Side-chain substitutions in a nanobody against nucleoside 2-deoxyribosyltransferase

The target is a bacterial nucleoside 2-deoxyribosyltransferase.

Target sequence: MAKNKVIYLSGPIMDEHLGEARAWREKAKELLRGEFKLLDPMRRKFEDHQVDSSNEIVEFDLQDIRDADIILVNYNKPSIGTSMEVFYAAHNLGKFVVAFSPFEFKDCSPWMVRYCTKILPSLESSCSYIINHFSSDIDRYE

Starting nanobody, numbered sequentially along the chain: QVQLVESGGGLVQAGGSLRLSCAASGSTFNIAYMGWYRQAPGKQRELVAAIFRSGKINYADSVKGRFTLSRDNAKNTVYLQMNSLKPEDTAVYYCNVLKDEIYWGQGTQVTVSS

The predicted pose of the binder on its target:
Amino acid sequence: MAKNKVIYLSGPIMDEHLGEARAWREKAKELLRGEFKLLDPMRRKFEDHQVDSSNEIVEFDLQDIRDADIILVNYNKPSIGTSMEVFYAAHNLGKFVVAFSPFEFKDCSPWMVRYCTKILPSLESSCSYIINHFSSDIDRYE
Amino acid sequence: QVQLVESGGGLVQAGGSLRLSCAASGSTFNIAYMGWYRQAPGKQRELVAAIFRSGKINYADSVKGRFTLSRDNAKNTVYLQMNSLKPEDTAVYYCNVLKDEIYWGQGTQVTVSS
């Protein structure tokens, strides 16, 4: 019995930009829920950013990556944390990594080109790609 | 690239039924899903139902058991059967398609009188 594949929602989460971090993740859930299960790292109330909790945040995020089948990456603004998650997911774990980025392919970092399975221009195109790639082929449109 | 033609809206008494349809035309390969959203005055647009390429359907909790989404793949058309309508279902209903981006229909008004 097939279960829904699991998507981890990777991208920057910064106190001063929590609204932006939530917005794209909520849109991703809206587009993907029903076909996929979503692991959103923001579910863990990390708005409380004590120094002594940083190891827990990282370990929980790494565990989510291990539990996911697919990593959906918001790379609109590159960040150290997101880049490290991509590396871990792809290099160490061989996960399927889809990133969306405003950069043209020729302007993407060699690291992102090497480790992303697919780089697409938007959240919507990334979600569409994931749906089409991982859907069963019960119906096809011409 | 994709054009959406909606029909079936109107005025209905509470407890009544309506059937919306939405036909997609143009560049329709690789449509990831087709569905319906709605927006009441002064409220944010919300998902009503969407049918994925796989045939799986996602319903909003507020409409489960009352609304049924179905698809005719040969015509690239989805139908939303809305039963047991309530005044809170009053909204503009928008068909949408996810492909390379989200394509929207013009919207059709559904008004449920008490």
């Amino acid at each position: 019995m097939a279960k829904n594949k699991v998507i981890y929602l990777s991208g920057p989460i910064m106190d001063e930009h929590l609204g932006e971090a939530r917005a794209w993740r909520e849109k991703a859930k809206e587009l993907l829920r029903g076909e996929f299960k979503l692991l959103d790292p923001m579910r863990r109330k990390f708005e409380d950013h004590q120094v002594d909790s940083s190891n827990e945040i990282v370990e929980f995020d790494l565990q989510d990556i291990r539990d996911a089948d697919i990593i959906l990456v918001n790379y609109n603004k590159p960040s150290i944390g997101t880049s490290m998650e991509v590396f871990y997911a792809a290099h160490n774990l061989g996960k399927f990594v889809v990133a969306f980025s405003p950069f043209e392919f020729k302007d993407c970092s060699p690291w992102m080109v090497r480790y992303c399975t697919k780089i697409l221009p938007s959240l919507e195109s990334s979600c569409s790609y994931i749906i089409n790639h991982f859907s069963s082929d019960i119906d096809r449109y011409e | 690239q994709v054009q959406l033609v909606e029909s079936g809206g109107g005025l209905v008494q509470a407890g009544g039924s309506l059937r919306l349809s939405c036909a997609a035309s143009g560049s329709t390969f690789n449509i990831a899903y087709m569905g319906w959203y709605r927006q009441a005055p002064g409220k944010q647009r919300e998902l009503v139902a969407a049918i994925f390429r796989s045939g799986k359907i996602n319903y909003a909790d507020s409409v489960k058991g009352r609304f049924t989404l179905s698809r005719d793949n040969a015509k690239n058309t989805v139908y939303l059967q809305m039963n047991s309508l309530k005044p809170e279902d009053t909204a503009v209903y928008y068909c949408n398609v996810l492909k390379d981006e989200i394509y929207w229909g013009q919207g059709t008004q559904v008004t449920v009188s008490s």

All structures and binding outcomes here are predictions from a modelled interface, not measurements.

Trial 1. S54M in CDR2 and I102N in CDR3 together send predicted binding sharply downward. Binder S54 hydrogen-bonds to target E35, whereas methionine has no hydroxyl to donate and rests against target S136. Position 102 leaves target E124 for L31. Elsewhere, binder Y33 gains hydrogen bonds to target L31 and R33, but binder Y37 loses its hold on target E30, and F52 loses contact with target G34. The interface appears to shift, and neither substitution can be blamed alone. The starting design remains the running best.

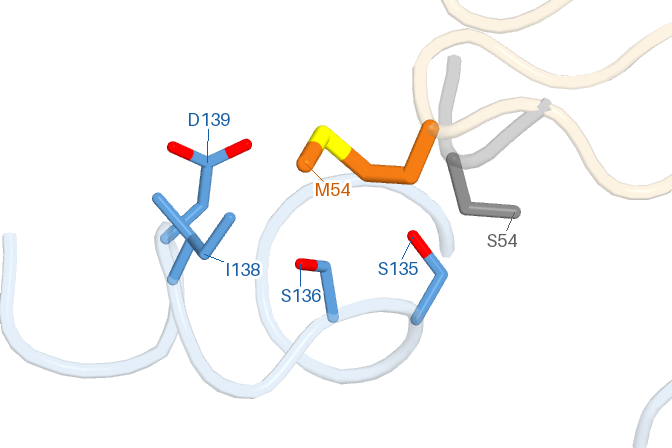
S54M near target S135, S136, I138 and D139, with the old binder laid onto the new pose, the old side chain gray, the new one orange and target residues blue. Throughout, dashed lines are the polar contacts of just the one model drawn; the discussion ignores those that don't recur across predictions.

Trial 2. In the variant with Y33D in CDR1 and F52W in CDR2, the predicted interaction is greatly weakened. Binder Y33 originally lies against target L31, while F52 covers target L31 through E35 and I131. The variant cannot be placed reliably, so its contacts are unknown. A carboxylate beside leucine and a larger ring in a close-fitting site are both plausible liabilities, but the trial does not separate them. Neither substitution is kept.

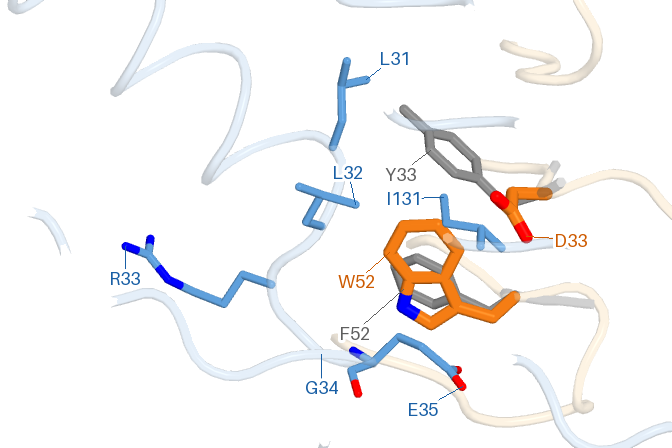
F52W and Y33D laid onto the earlier design's pose, with target L31 through E35 and I131.

Trial 3. The T28K variant is predicted to bind worse than the running best. Neither threonine nor lysine at this CDR1 position makes a lasting contact with the target, so the contacts do not explain the loss. T28 stays.

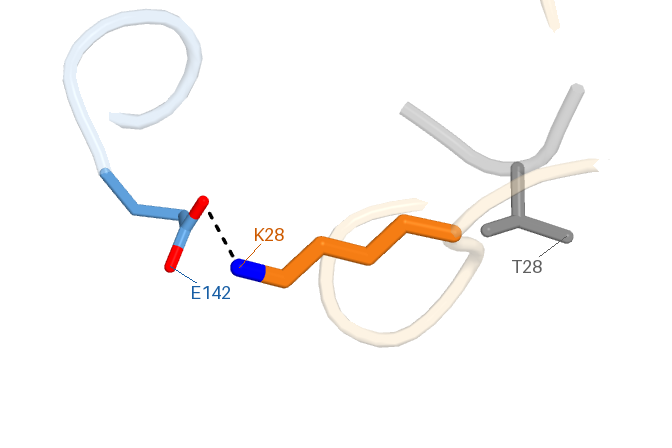
T28K and target E142, with the old binder laid onto the new pose.

Trial 4. D100T, in CDR3, moves predicted binding in neither direction to any clear degree. The aspartate only grazes target S122, E124, S125 and S128. With threonine, a hydrogen bond forms between the binder's main chain and that of target S125. This bond and the loss of a negative charge bring no evident net benefit, and the substitution is not carried forward.

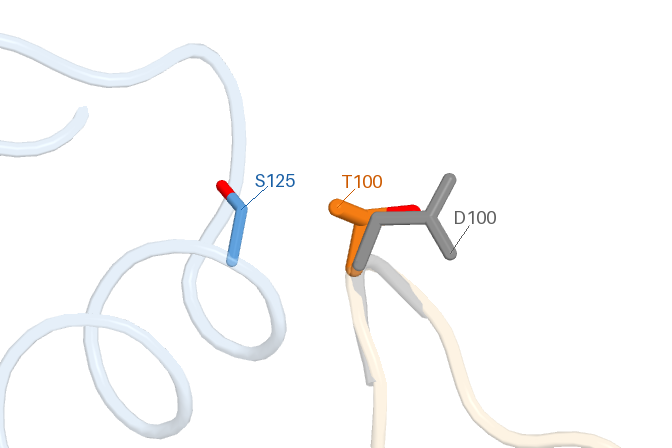
D100T with target S125.

Trial 5. In the variant with F29S and F52Y, the predicted interaction is strengthened. Position 29, in CDR1, has no stable target contact before or after. At position 52, tyrosine preserves the ring's packing against target L31, G34, E35 and I131 and adds a hydrogen bond to the L31 backbone. Packing against target L32 and R33 is lost, as is the bond from binder N58 to the backbone of target R33. A hydroxyl that anchors an already packed ring is a reasonable explanation, although F29S may also contribute. Both substitutions enter the running best.

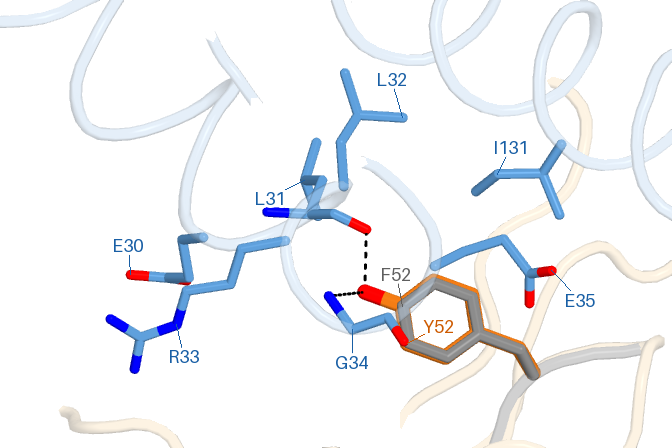
F52Y with target E30 through E35 and I131.

Trial 6. The A32H variant is expected to bind far worse. Binder A32, in CDR1, sets its methyl group against S128 and I131, about one turn apart on a target helix. With histidine there is no dependable model of the complex. The likely inference is that a polar ring cannot fit where the loop approaches the helix so closely. Alanine is retained.

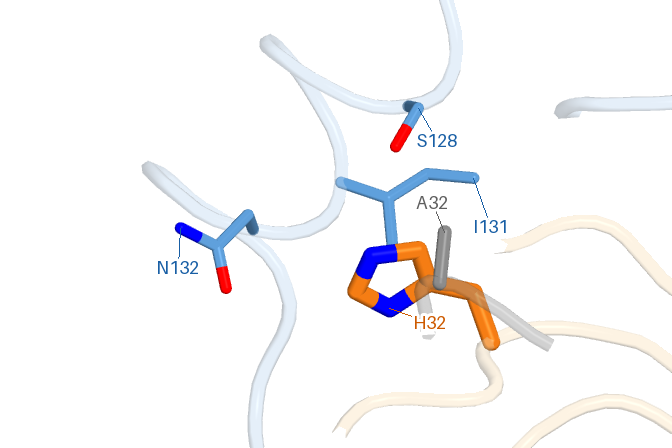
A32H with target S128, I131 and N132.

Trial 7. Y33R moves predicted binding upward. Like the tyrosine it replaces, binder R33 packs against target L31, but it also hydrogen-bonds to the backbones of target E30 and L31. These residues lie near the end of a helix, where carbonyl oxygens are often available to outside donors. Arginine seems to suit the site because its aliphatic stem preserves the packing while its guanidinium group supplies those donors. Y33R joins F29S and F52Y in the running best.

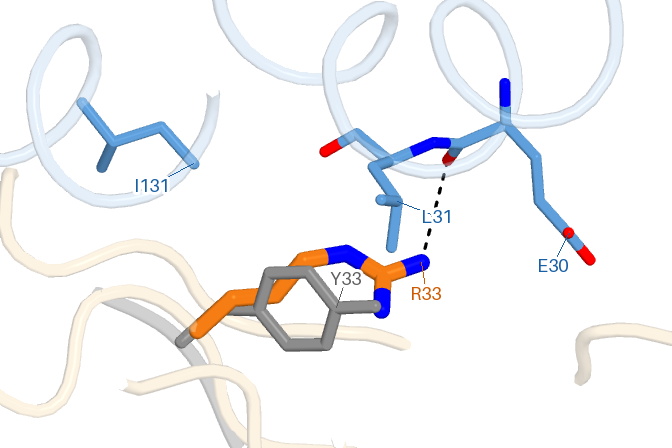
Y33R with target E30, L31 and I131.

Trial 8. In the E101K variant, the modelled interaction is essentially preserved. Reversing this CDR3 charge near target E124 could in principle turn repulsion into attraction. However, lysine, like glutamate, only brushes E124 and forms no salt bridge, and water probably screens such a loose pairing. The running best keeps E101.

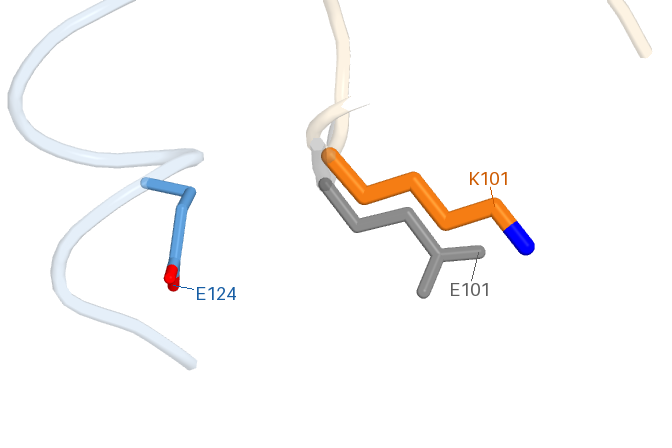
E101K with target E124.

Trial 9. The K99A variant is predicted to bind about as well as the running best. This CDR3 residue hydrogen-bonds to target S128 through its own backbone, and alanine makes the same bond. The lysine's length and charge therefore appear dispensable for the contact. With no gain, the substitution is not adopted.

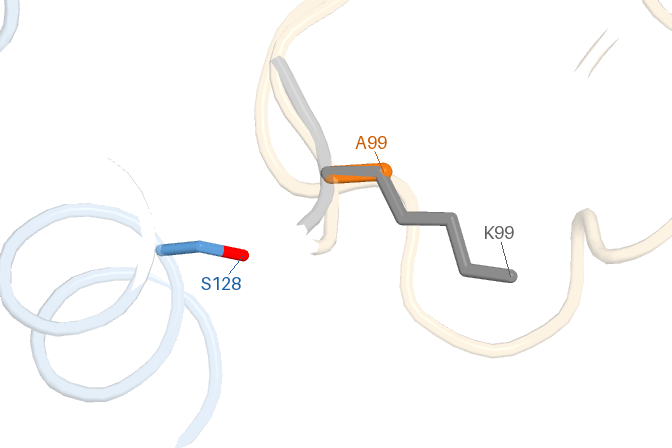
K99A with target S128.

Trial 10. N58G in CDR2 and L98I in CDR3 together drive predicted binding steeply downward. In the running best, N58 rests on target G34, and L98 lies against target E124 and S128. The variant yields no trustworthy pose. Glycine removes a contacting side chain and loosens the backbone, while isoleucine moves leucine's branch closer to the main chain, which may spoil the fit against the helix. Either or both could be responsible, and both are dropped.

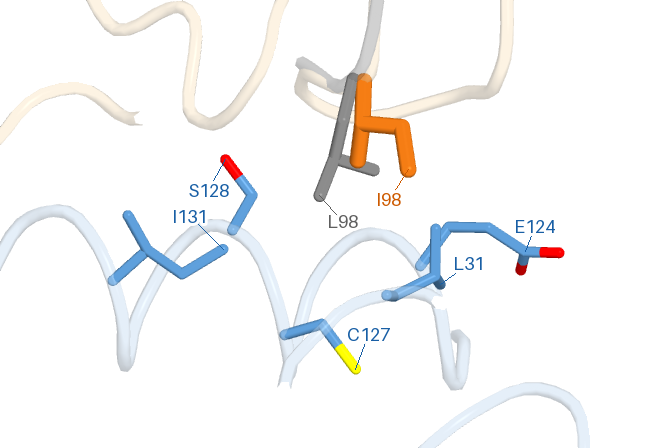
L98I laid onto the earlier design's pose, with target L31, E124, C127, S128 and I131.

Trial 11. In the Y52I variant, the computed interaction is much weakened. In the running best, Y52 hydrogen-bonds to the backbones of both target L31 and G34, and packs against those residues, E35 and I131. Isoleucine retains only the E35 contact. The losses spread: binder R33 gives up its bond to target L31, R53 its packing against target S135, and N58 its contact with target G34. A short, branched hydrocarbon apparently cannot replace the reach, flat face and hydroxyl of tyrosine, which stays.

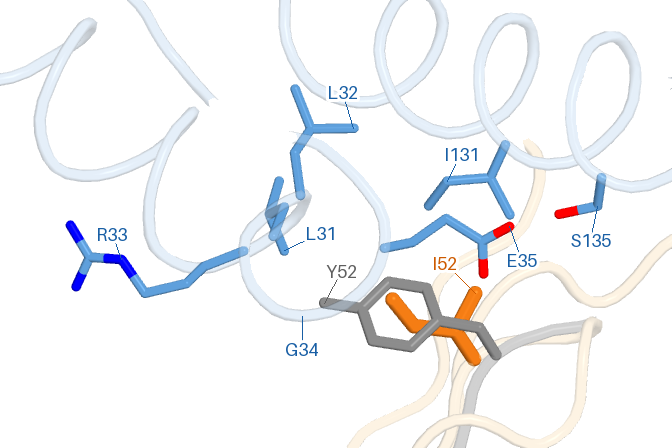
Y52I with target L31 through E35, I131 and S135.

Trial 12. The Y52R variant is predicted to bind far worse. Arginine can donate hydrogen bonds and might pair with target E35, yet no reliable bound arrangement emerges. Taken with Y52I, this suggests that the site depends on a rigid aromatic shape, for which neither hydrophobicity nor hydrogen bonding alone compensates. The running best is unchanged.

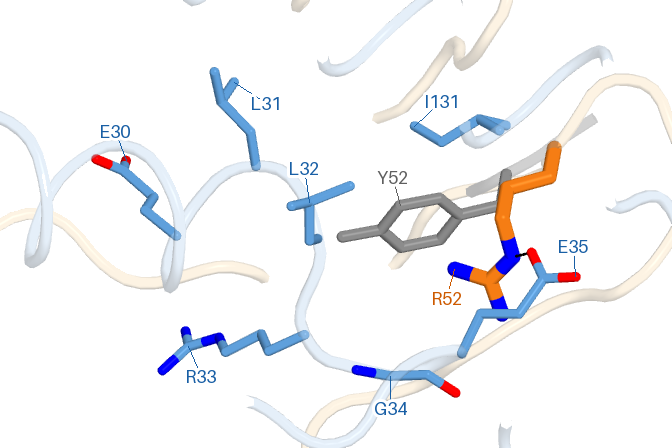
Y52R with target E30 through E35 and I131.

Trial 13. A32T combined with L98K takes predicted binding far downward. Both original residues lie against the same target helix, A32 at S128 and I131 and L98 at E124 and S128. The variant's placement is too uncertain to assign contacts. Threonine may crowd the alanine site, and lysine may sacrifice compact packing despite the nearby charge of target E124. Their effects cannot be separated, and neither is kept.

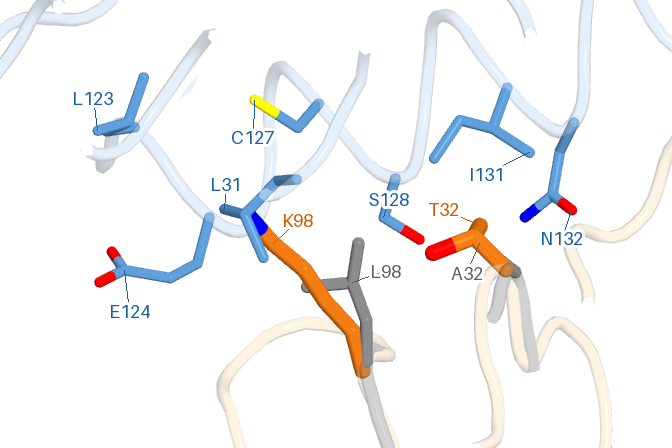
L98K and A32T laid onto the earlier design's pose, with target residues including L31, E124, S128 and I131.

Trial 14. In the S54Y variant, the predicted interaction is severely weakened. The serine's hydrogen bond to target E35 disappears, and tyrosine instead bonds to the backbone of target N132 and lies against S135 and D137. Meanwhile, binder R33 loses its bond to target L31, and binder R53 its packing against S135. Although tyrosine also has a hydroxyl, it seems to carry it too far out for E35, and its new contacts come at the expense of existing ones. S54 stays.

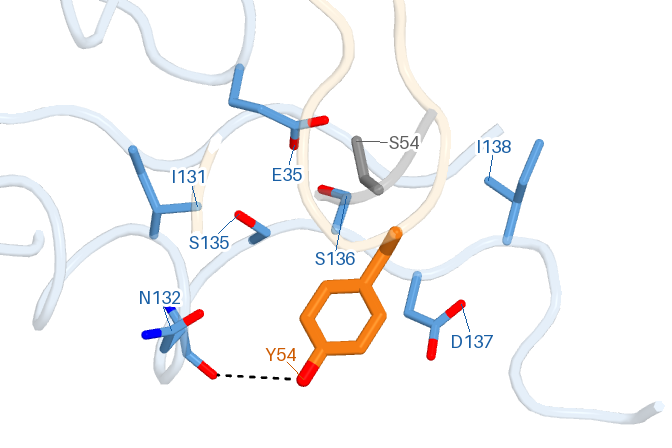
S54Y with target E35, I131, N132 and S135 through I138.

Trial 15. The A32F variant is expected to bind much worse. No credible pose is found once a phenyl ring is added where alanine meets target S128 and I131. Since nonpolar phenylalanine fares poorly just as histidine does, size is a likelier cause than polarity. The running best keeps A32.

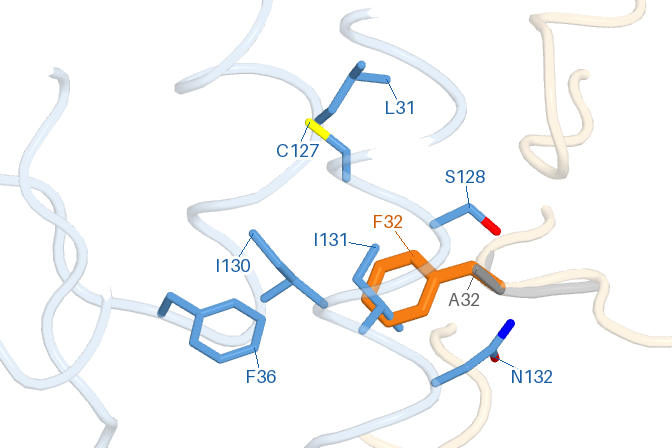
A32F laid onto the earlier design's pose, with target residues including L31, F36, S128, I131 and N132.

Trial 16. A32V turns predicted binding sharply downward. Valine still touches target I131 but exchanges S128 for N132. The backbone of binder N30 loses its hydrogen bond to target N132, Y52 loses its bond to target G34, and R53 no longer packs against target S135. Just two extra methyl groups appear sufficient to disturb the seating of both CDR1 and CDR2. The substitution is not kept.

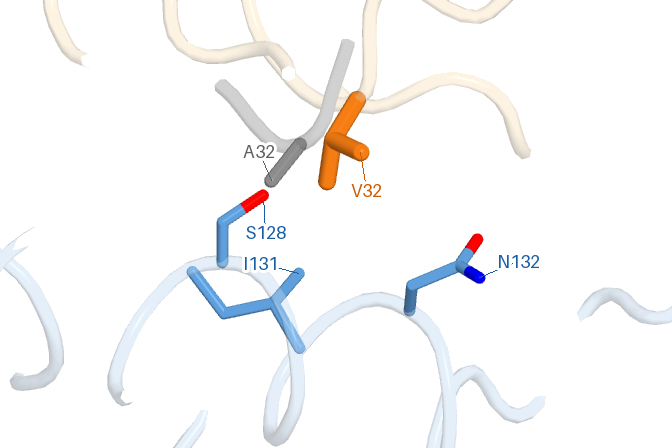
A32V with target S128, I131 and N132.

The overall best design is the one from trial 7, carrying F29S, Y33R and F52Y. Its interface is modelled with confidence, and it is predicted to bind far better than the starting nanobody.

Final sequence: QVQLVESGGGLVQAGGSLRLSCAASGSTSNIARMGWYRQAPGKQRELVAAIYRSGKINYADSVKGRFTLSRDNAKNTVYLQMNSLKPEDTAVYYCNVLKDEIYWGQGTQVTVSS

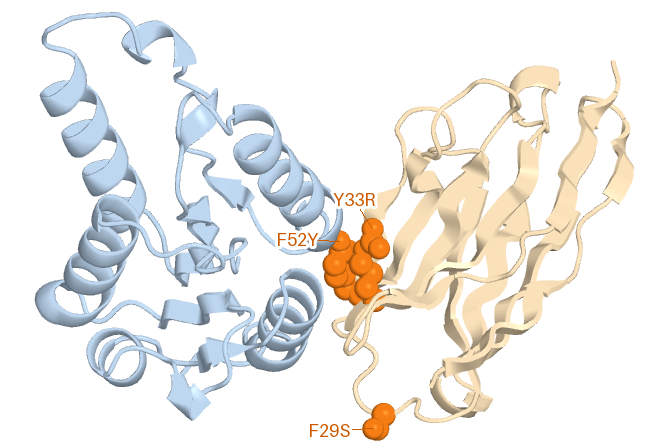
The whole final complex, with the target pale blue, the binder pale orange and the substituted side chains S29, R33 and Y52 as orange spheres.

The predictions favor a binder that combines packing with hydrogen bonds to the target's backbone where the helix bearing E30 and L31 runs into the loop at G34 and E35. Arginine at binder position 33 and tyrosine at 52 provide both, although the gain with tyrosine is seen only alongside F29S. Around them, framework Y37 bonds to target E30, the small hydroxyl side chain of S54 bonds to target E35, K56 forms a salt bridge with E35 and a hydrogen bond to target N4, and N58 rests on target G34.

Along the target helix from E124 to S135, the predictions favor a close fit, with alanine at binder position 32 and the aliphatic L98 and I102 against target E124. The latter two are changed only in pairs with other substitutions, so their individual requirements are less certain. Binder R53 and the backbone of N30 bond to target N132, and the backbone of K99 bonds to target S128.

The changes to avoid, on these predictions, are added bulk at binder position 32, a large replacement for S54, loss of the aromatic ring at 52 and, for reasons the contacts do not reveal, lysine at 28. The charge changes tried at positions 99 to 101 make little difference to predicted binding.